# Minibinder design against a PaaI family thioesterase

The target is a PaaI family thioesterase from an Alphaproteobacteria bacterium.

Target sequence: MSVFEGADFFAFATRFVEAIPHVKELGISVVTAAPGTAVIKLPYREDLIGNPDTGVLHGGVITTLIDTVCGFAAFSDVGDGFALATLDLRIDYLKPATPKLDLLAEGHTYKITKNIVFVRATAYHSDPQDPIANCVCTFMRGTKGVEFVNSASKMNSQS

Starting binder: SNKVSLLISFGYFVMQGYPPEEVREIKRVVESLERLKESGEEDEEEFNRLMERLWAAVDRLMQ

Co-folded model of the target and the binder:
């Protein structure tokens, strides 16, 4: 049976990440994926670190990577048509990223309630036990009794 | 367990980033997935056809 696992799930995860334009522009790719969890990679690029004038890409690259893996983990575990919005993202920066090395982020959904999805993530170069950053993230699910059918476009308007 | 629901959600996620005229095929696939979901039928062949159509439409959009 073609349940949503293995190669099909990896193809889904890859397209999810690529569908986010600023994530795609960063070159973020999927290393592994399963429902509620993923490892994604940001390849090292000198133009991302050496572009102080935009600030957004330079100052937020690690945050973007973590938010992406957490969003995918939450989205792929819930999977029932409800919109997700980031409620809280707490990042403990433990050490600076090493120049010229790719950056990985690993995210895991660890609790789902009626209204909230809880995700943990770690950013690292090669060893998740030697992290650059640890993160706890929470997402609001669409409220019970209020289905955001076609509401995905409305959720984007709040940016 | 809800792979059909996951693809429906993904289709809406993608569509919100683009003008309606660019995502017409994605919308049609999502509507077909919604009908498949509502039918309660476990039509694996139709699911795979719809999934492949969705991938092709998304890939075309991302070119």
């Amino acid at each position: 049976m073609s349940v949503f696992e293995g190669a099909d799930f990896f193809a889904f995860a890859t397209r999810f990440v690529e569908a986010i334009p600023h994530v795609k522009e960063l070159g973020i790719s999927v290393v592994t994926a399963a429902p509620g969890t993923a490892v994604i990679k940001l390849p090292y690029r000198e133009d991302l670190i050496g572009n102080p004038d935009t600030g957004v890409l330079h100052g937020g690259v690690i945050t973007t990577l973590i938010d992406t893996v957490c969003g995918f983990a939450a989205f792929s575990d819930v999977g029932d048509g409800f919109a997700l919005a980031t409620l809280d993202l707490r990042i403990d920066y433990l050490k600076p990223a090493t120049p010229k090395l790719d950056l990985l982020a690993e995210g895991h959904t660890y609790k789902i309630t009626k209204n909230i999805v809880f995700v943990r993530a770690t950013a690292y170069h090669s060893d998740p036990q030697d992290p650059i950053a640890n993160c706890v993230c929470t997402f609001m699910r669409g409220t019970k009794g209020v289905e955001f059918v076609n509401s995905a476009s409305k959720m984007n308007s709040q940016s | 367990s809800n792979k059909v629901s996951l693809l429906i959600s993904f289709g809406y996620f993608v569509m919100q980033g683009y003008p309606p005229e660019e995502v017409r095929e994605i919308k049609r696939v999502v509507e077909s997935l919604e009908r498949l979901k509502e039918s309660g039928e476990e039509d694996e062949e139709e699911f795979n056809r719809l999934m492949e159509r969705l991938w092709a439409a998304v890939d075309r959009l991302m070119q």

None of these binders has been made or assayed; all structures and binding effects are predictions.

## Mutant 1

Is Lys3Pro predicted to outperform the template (the best design so far, initially the starting binder)?

Result: No, it underperforms and is dropped. In the binder's first helix, lysine lies against target Val3 and Phe4, whereas the shorter proline keeps only Phe4. Nearby binder residues gain contacts with target Gly79 and Gly81, but binder Met62 loses its backbone hydrogen bond to target Lys24.

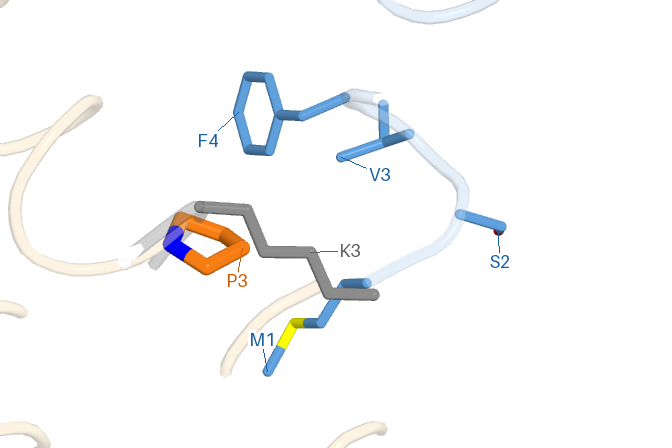
Lys3Pro beside target Met1, Ser2, Val3 and Phe4, with the old side chain gray, the new one orange and target residues blue. Each close-up shows one of several predicted models, with close polar atoms joined by dashes; the text goes by what most predictions agree on, which may be fewer bonds.

## Mutant 2

Does Leu7Val sacrifice predicted binding strength?

Result: Yes, a great deal. Leucine reaches from the first helix to target Phe4; with valine, no reliable binding mode emerges. Valine is shorter and less suited to helices, and either could matter.

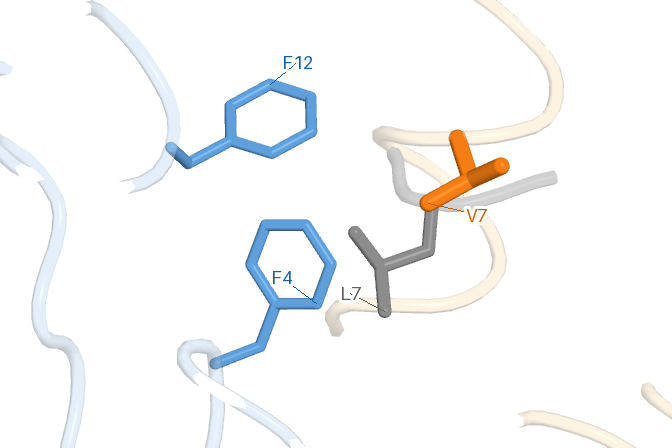
Leu7Val with target Phe4 and Phe12.

## Mutant 3

Does Tyr18Arg improve predicted binding?

Result: No, it is roughly neutral, and the template stays. Neither side chain in this binder loop keeps hold of the target. Among small shifts elsewhere, the bond from binder Met62 to target Lys24 disappears again, suggesting it is dispensable.

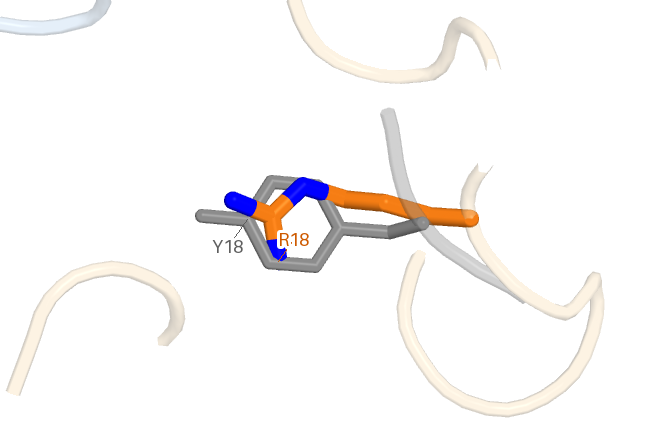
Tyr18Arg, with the old binder overlaid on the new pose and no target residue close enough to draw.

## Mutant 4

Does Gln16Ala leave predicted binding unchanged?

Result: No, it falls steeply. This first-helix glutamine only grazes target Ser153, yet the alanine mutant cannot be placed confidently. So light a contact does not explain the loss.

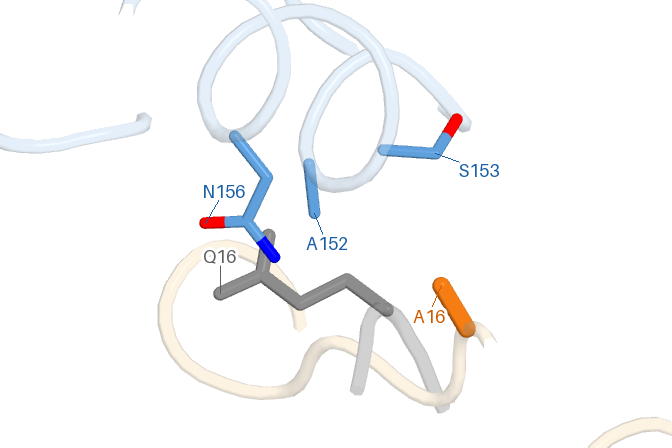
Gln16Ala overlaid on the template's pose, near target Ala152, Ser153 and Asn156.

## Mutant 5

Do the predictions argue for avoiding Lys3Pro/Trp55Phe?

Result: No, the pair boosts predicted binding and becomes the template. Binder Pro3 touches target Met1 and Phe4, where lysine touched Val3 and Phe4. In the third helix, Phe55 retains tryptophan's contacts with target Phe12 and Arg15 and adds Ala11, while binder Met51 gains target Phe4.

Since Lys3Pro alone fares worse, Trp55Phe probably drives the gain, alone or together with proline. The smaller ring may fit more snugly against the target helix.

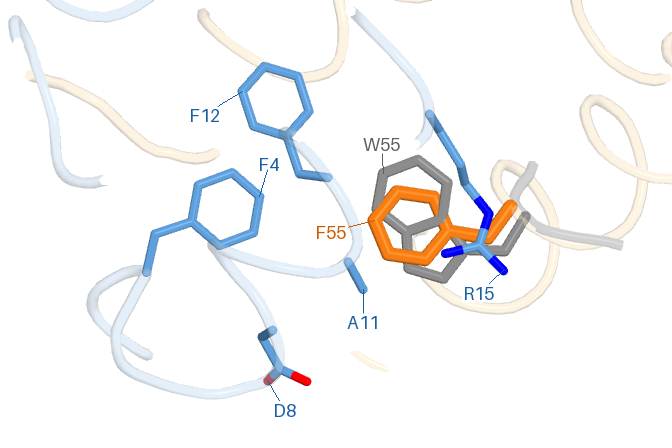
Trp55Phe among target Phe4, Asp8, Ala11, Phe12 and Arg15.

## Mutant 6

Is Ser1Gln/Glu52Gln expected to outperform the template?

Result: Yes, and both replacements are carried forward. At the binder's N-terminus, glutamine, like serine, only brushes the target around Pro35 and Asp77. In the third helix, Glu52 has no lasting contact, while Gln52 skims target Asp8. Removing a negative charge near that aspartate may help, but neither replacement is tried alone.

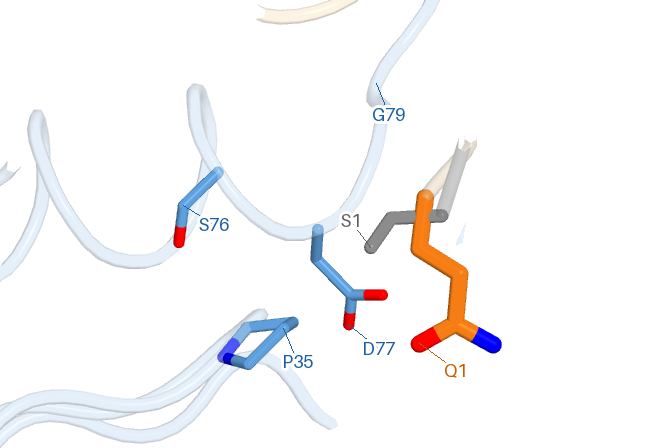
Ser1Gln with target Pro35, Ser76, Asp77 and Gly79.

## Mutant 7

Does Glu42Trp cost any predicted binding strength?

Result: No, strength is about the same, and the template stands. This binder loop trades a faint contact with target Met1 for a ring against target Val3. Binder Phe13 also gains target Ile20, but the extra nonpolar contact brings no clear benefit.

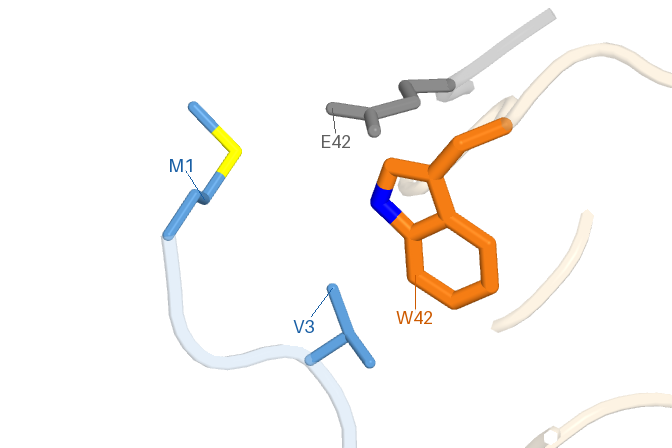
Glu42Trp beside target Met1 and Val3.

## Mutant 8

Does Ser9Ala/Phe47His improve modelled binding?

Result: No, it makes binding much worse, with no trustworthy pose. In the template, first-helix Ser9 rests against target Phe75 and hydrogen-bonds to the backbone of target Gly81. Third-helix Phe47 contacts target Met1 and Phe4. Alanine lacks the hydroxyl, and histidine brings polarity to a greasy patch, so either could be responsible.

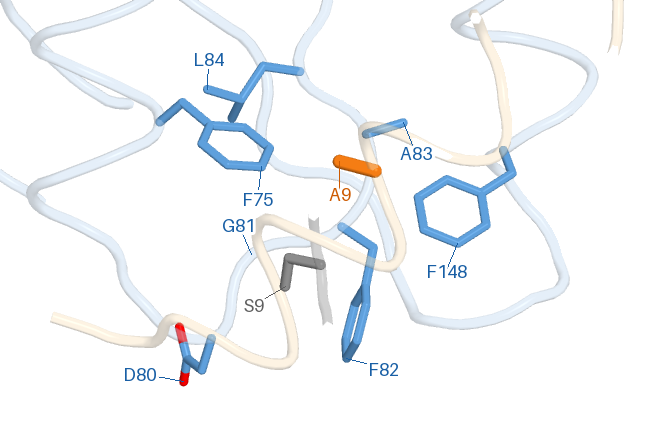
Ser9Ala overlaid on the template's pose, near target Phe75, Asp80, Gly81 and Phe82.

## Mutant 9

Is binding predicted to be unchanged by Leu36Val/Asp59Glu?

Result: No, it drops sharply, and the pose becomes uncertain. Leu36, in the second helix, hardly reaches target Met1, while Asp59, in the third, forms a salt bridge with target Arg15. The longer glutamate may misplace the charge, or valine may unsettle the binder's fold; this pair cannot distinguish the two.

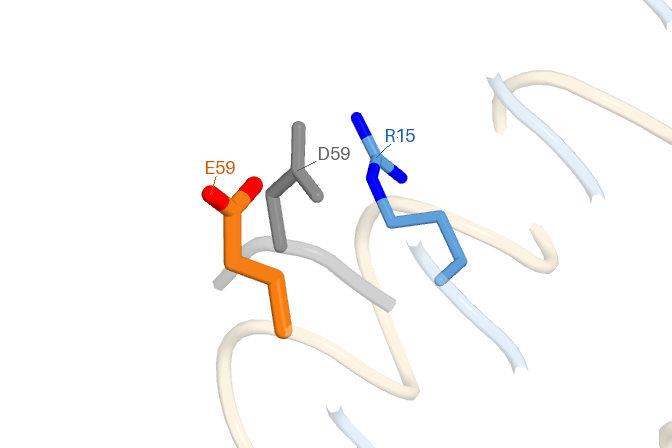
Asp59Glu with target Arg15.

## Mutant 10

Should Glu44Gln be avoided, according to the predictions?

Result: No, it raises predicted binding and is the new template. Glutamate, early in the third helix, simply leans on target Val3. Glutamine hydrogen-bonds to that residue's backbone and touches target Glu5, which also gains a hydrogen bond from binder Asn48. The amide can donate a hydrogen bond and removes a like charge near Glu5, which plausibly explains the gain.

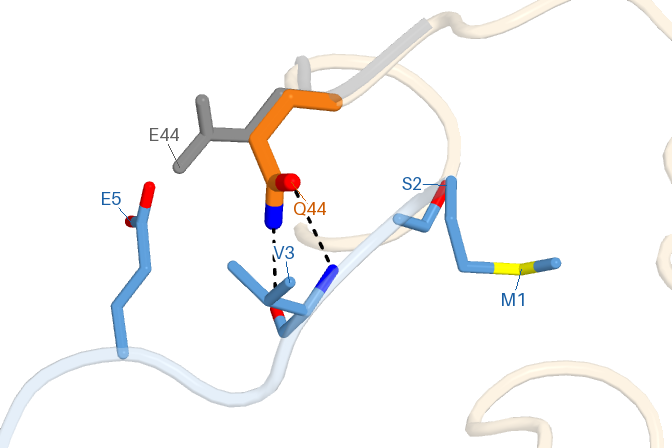
Glu44Gln with target Met1, Ser2, Val3 and Glu5.

## Mutant 11

Does Phe47Trp beat the template in predicted binding?

Result: No, it underperforms. Phenylalanine meets target Ser2 and Phe4, but tryptophan keeps only Phe4, and binder Asn48 loses its hydrogen bond to target Glu5. The bulkier ring may nudge the target's N-terminal segment out of position.

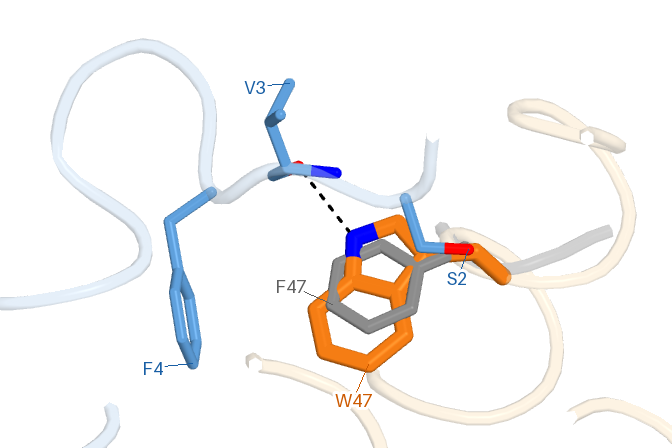
Phe47Trp beside target Ser2, Val3 and Phe4.

## Mutant 12

Is Asn2Arg/Gln44Leu expected to sacrifice binding strength?

Result: Yes, heavily. Near the binder's N-terminus, arginine exchanges asparagine's slight contact with target Gly79 for a salt bridge to target Asp77. Leu44 touches target Val3 but gives up glutamine's backbone hydrogen bond and its contact with target Glu5. Binder Glu42 also loses its hydrogen bond to target Met1. These losses may outweigh the salt bridge, though arginine could itself be harmful.

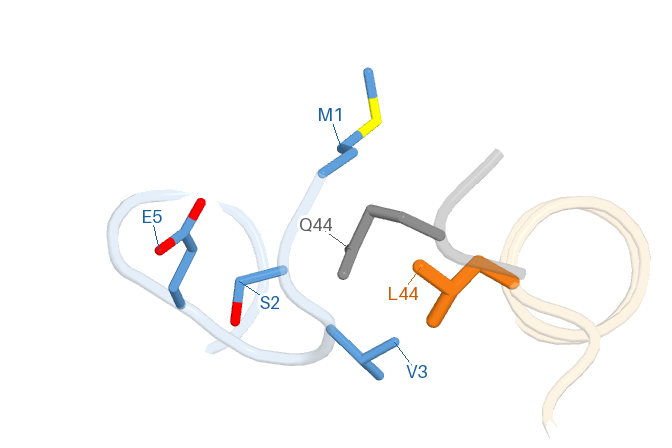
Gln44Leu with target Met1, Ser2, Val3 and Glu5.

## Mutant 13

Does Ser9Leu/Asp59Trp improve computed binding?

Result: No, it is far worse, and no convincing complex forms. Leucine cannot supply serine's hydrogen bond to target Gly81, and tryptophan cannot replace aspartate's salt bridge to target Arg15. Both also add bulk. Every mutant altering either position fares badly, but always with a second replacement that could be to blame.

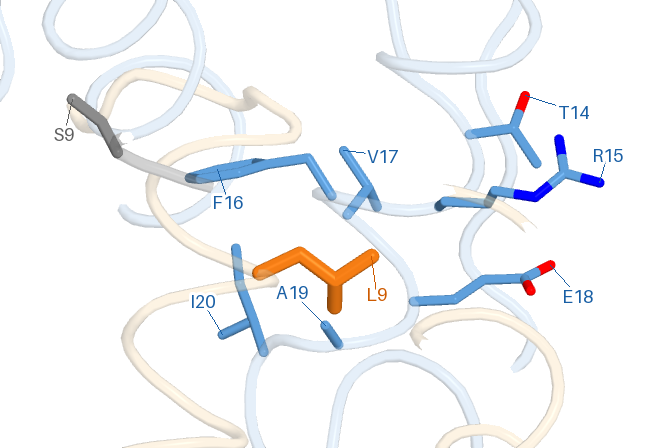
Ser9Leu overlaid on the template's pose, with target Arg15, Phe16, Ala19 and Ile20 among the residues drawn.

## Mutant 14

Does Leu7Lys/Gln52Asn leave modelled binding as it is?

Result: No, it goes down greatly, leaving no dependable pose. Lysine puts a charge where leucine meets target Phe4, and asparagine shortens a side chain that only skims target Asp8. Given the Leu7Val result, losing leucine is the likelier cause, although it is not isolated here.

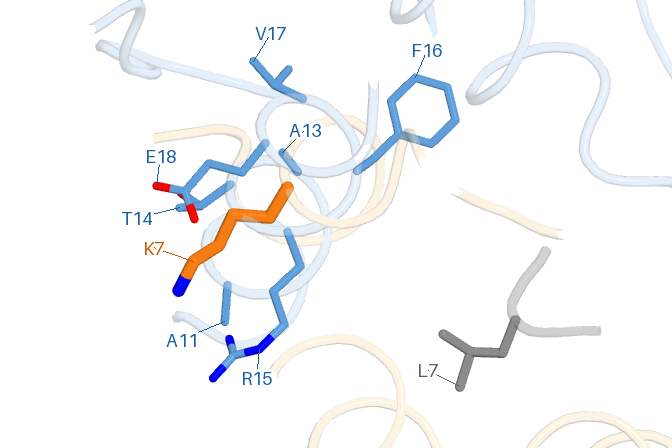
Leu7Lys overlaid on the template's pose, with target Ala11, Arg15 and Phe16 among the residues drawn.

## Mutant 15

Is Met62Val a replacement to avoid, judging by predicted binding?

Result: Not necessarily; it is neutral, though the template keeps methionine. Both side chains touch target Ala19 from the end of the third helix, so a smaller nonpolar group seems sufficient. Binder Phe13 loses its own contact with Ala19 at no evident cost.

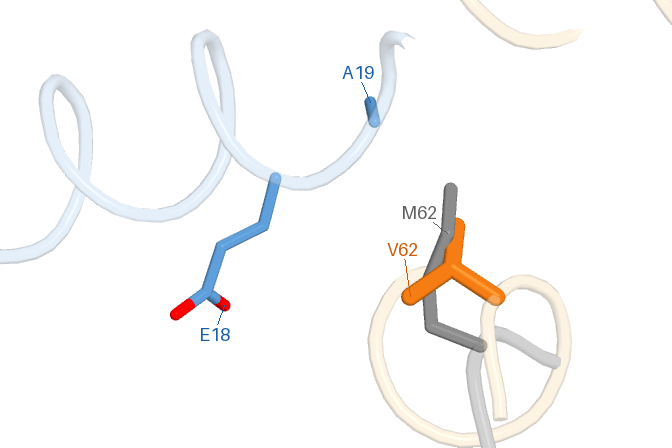
Met62Val beside target Glu18 and Ala19.

## Mutant 16

Is Gln16Val/Glu34Lys predicted to outperform the template?

Result: No, it falls far behind, with no well-defined pose. Binder Gln16 only grazes target Glu147, and Glu34, in the second helix, has no persistent target contact. The contacts offer no explanation. The loss echoes Gln16Ala, though the charge reversal at position 34 may contribute.

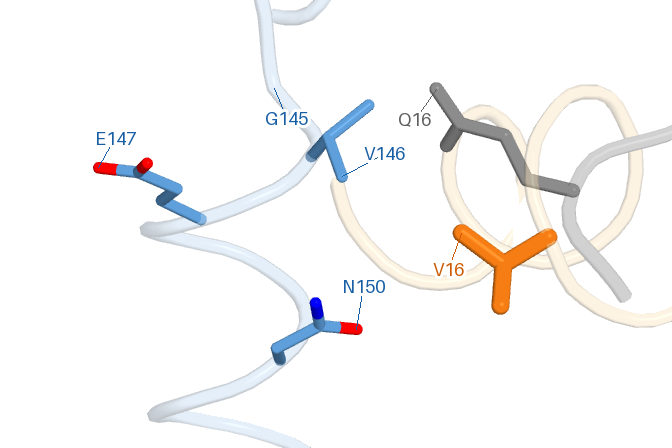
Gln16Val overlaid on the template's pose, near target Gly145, Val146, Glu147 and Asn150.

## What the predictions favor

The best design carries Ser1Gln/Lys3Pro/Glu44Gln/Glu52Gln/Trp55Phe. It is predicted to bind far better than the starting binder, through a confidently modelled interface.

Final binder: QNPVSLLISFGYFVMQGYPPEEVREIKRVVESLERLKESGEEDQEEFNRLMQRLFAAVDRLMQ

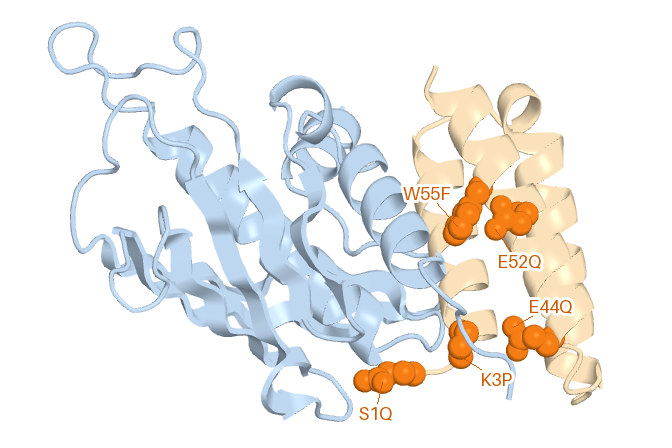
The final complex, with the target pale blue, the binder pale orange and side chains that differ from the start as orange spheres.

The predictions favor closely fitted nonpolar side chains against target Phe4, Phe12, Phe16 and Phe75. Binder Leu6, Phe10 and Phe13 cover much of this surface, though they are never varied. Leucine suits binder position 7, and phenylalanine is preferred to tryptophan at 47 and, alongside Pro3, at 55.

Around that core, the models favor an amide at binder position 44 for the backbone of target Val3, with binder Asn48 bonding to target Glu5. Neutral glutamine at 52 may likewise suit target Asp8. Binder Ser9 and Asp59, which engage target Gly81 and Arg15, look worth keeping, although that evidence comes only from double mutants.

The predictions argue against shortening Leu7, enlarging Phe47 or making Gln16 small and nonpolar. Binder positions 18, 42 and 62 tolerate the replacements tried, without a clear gain.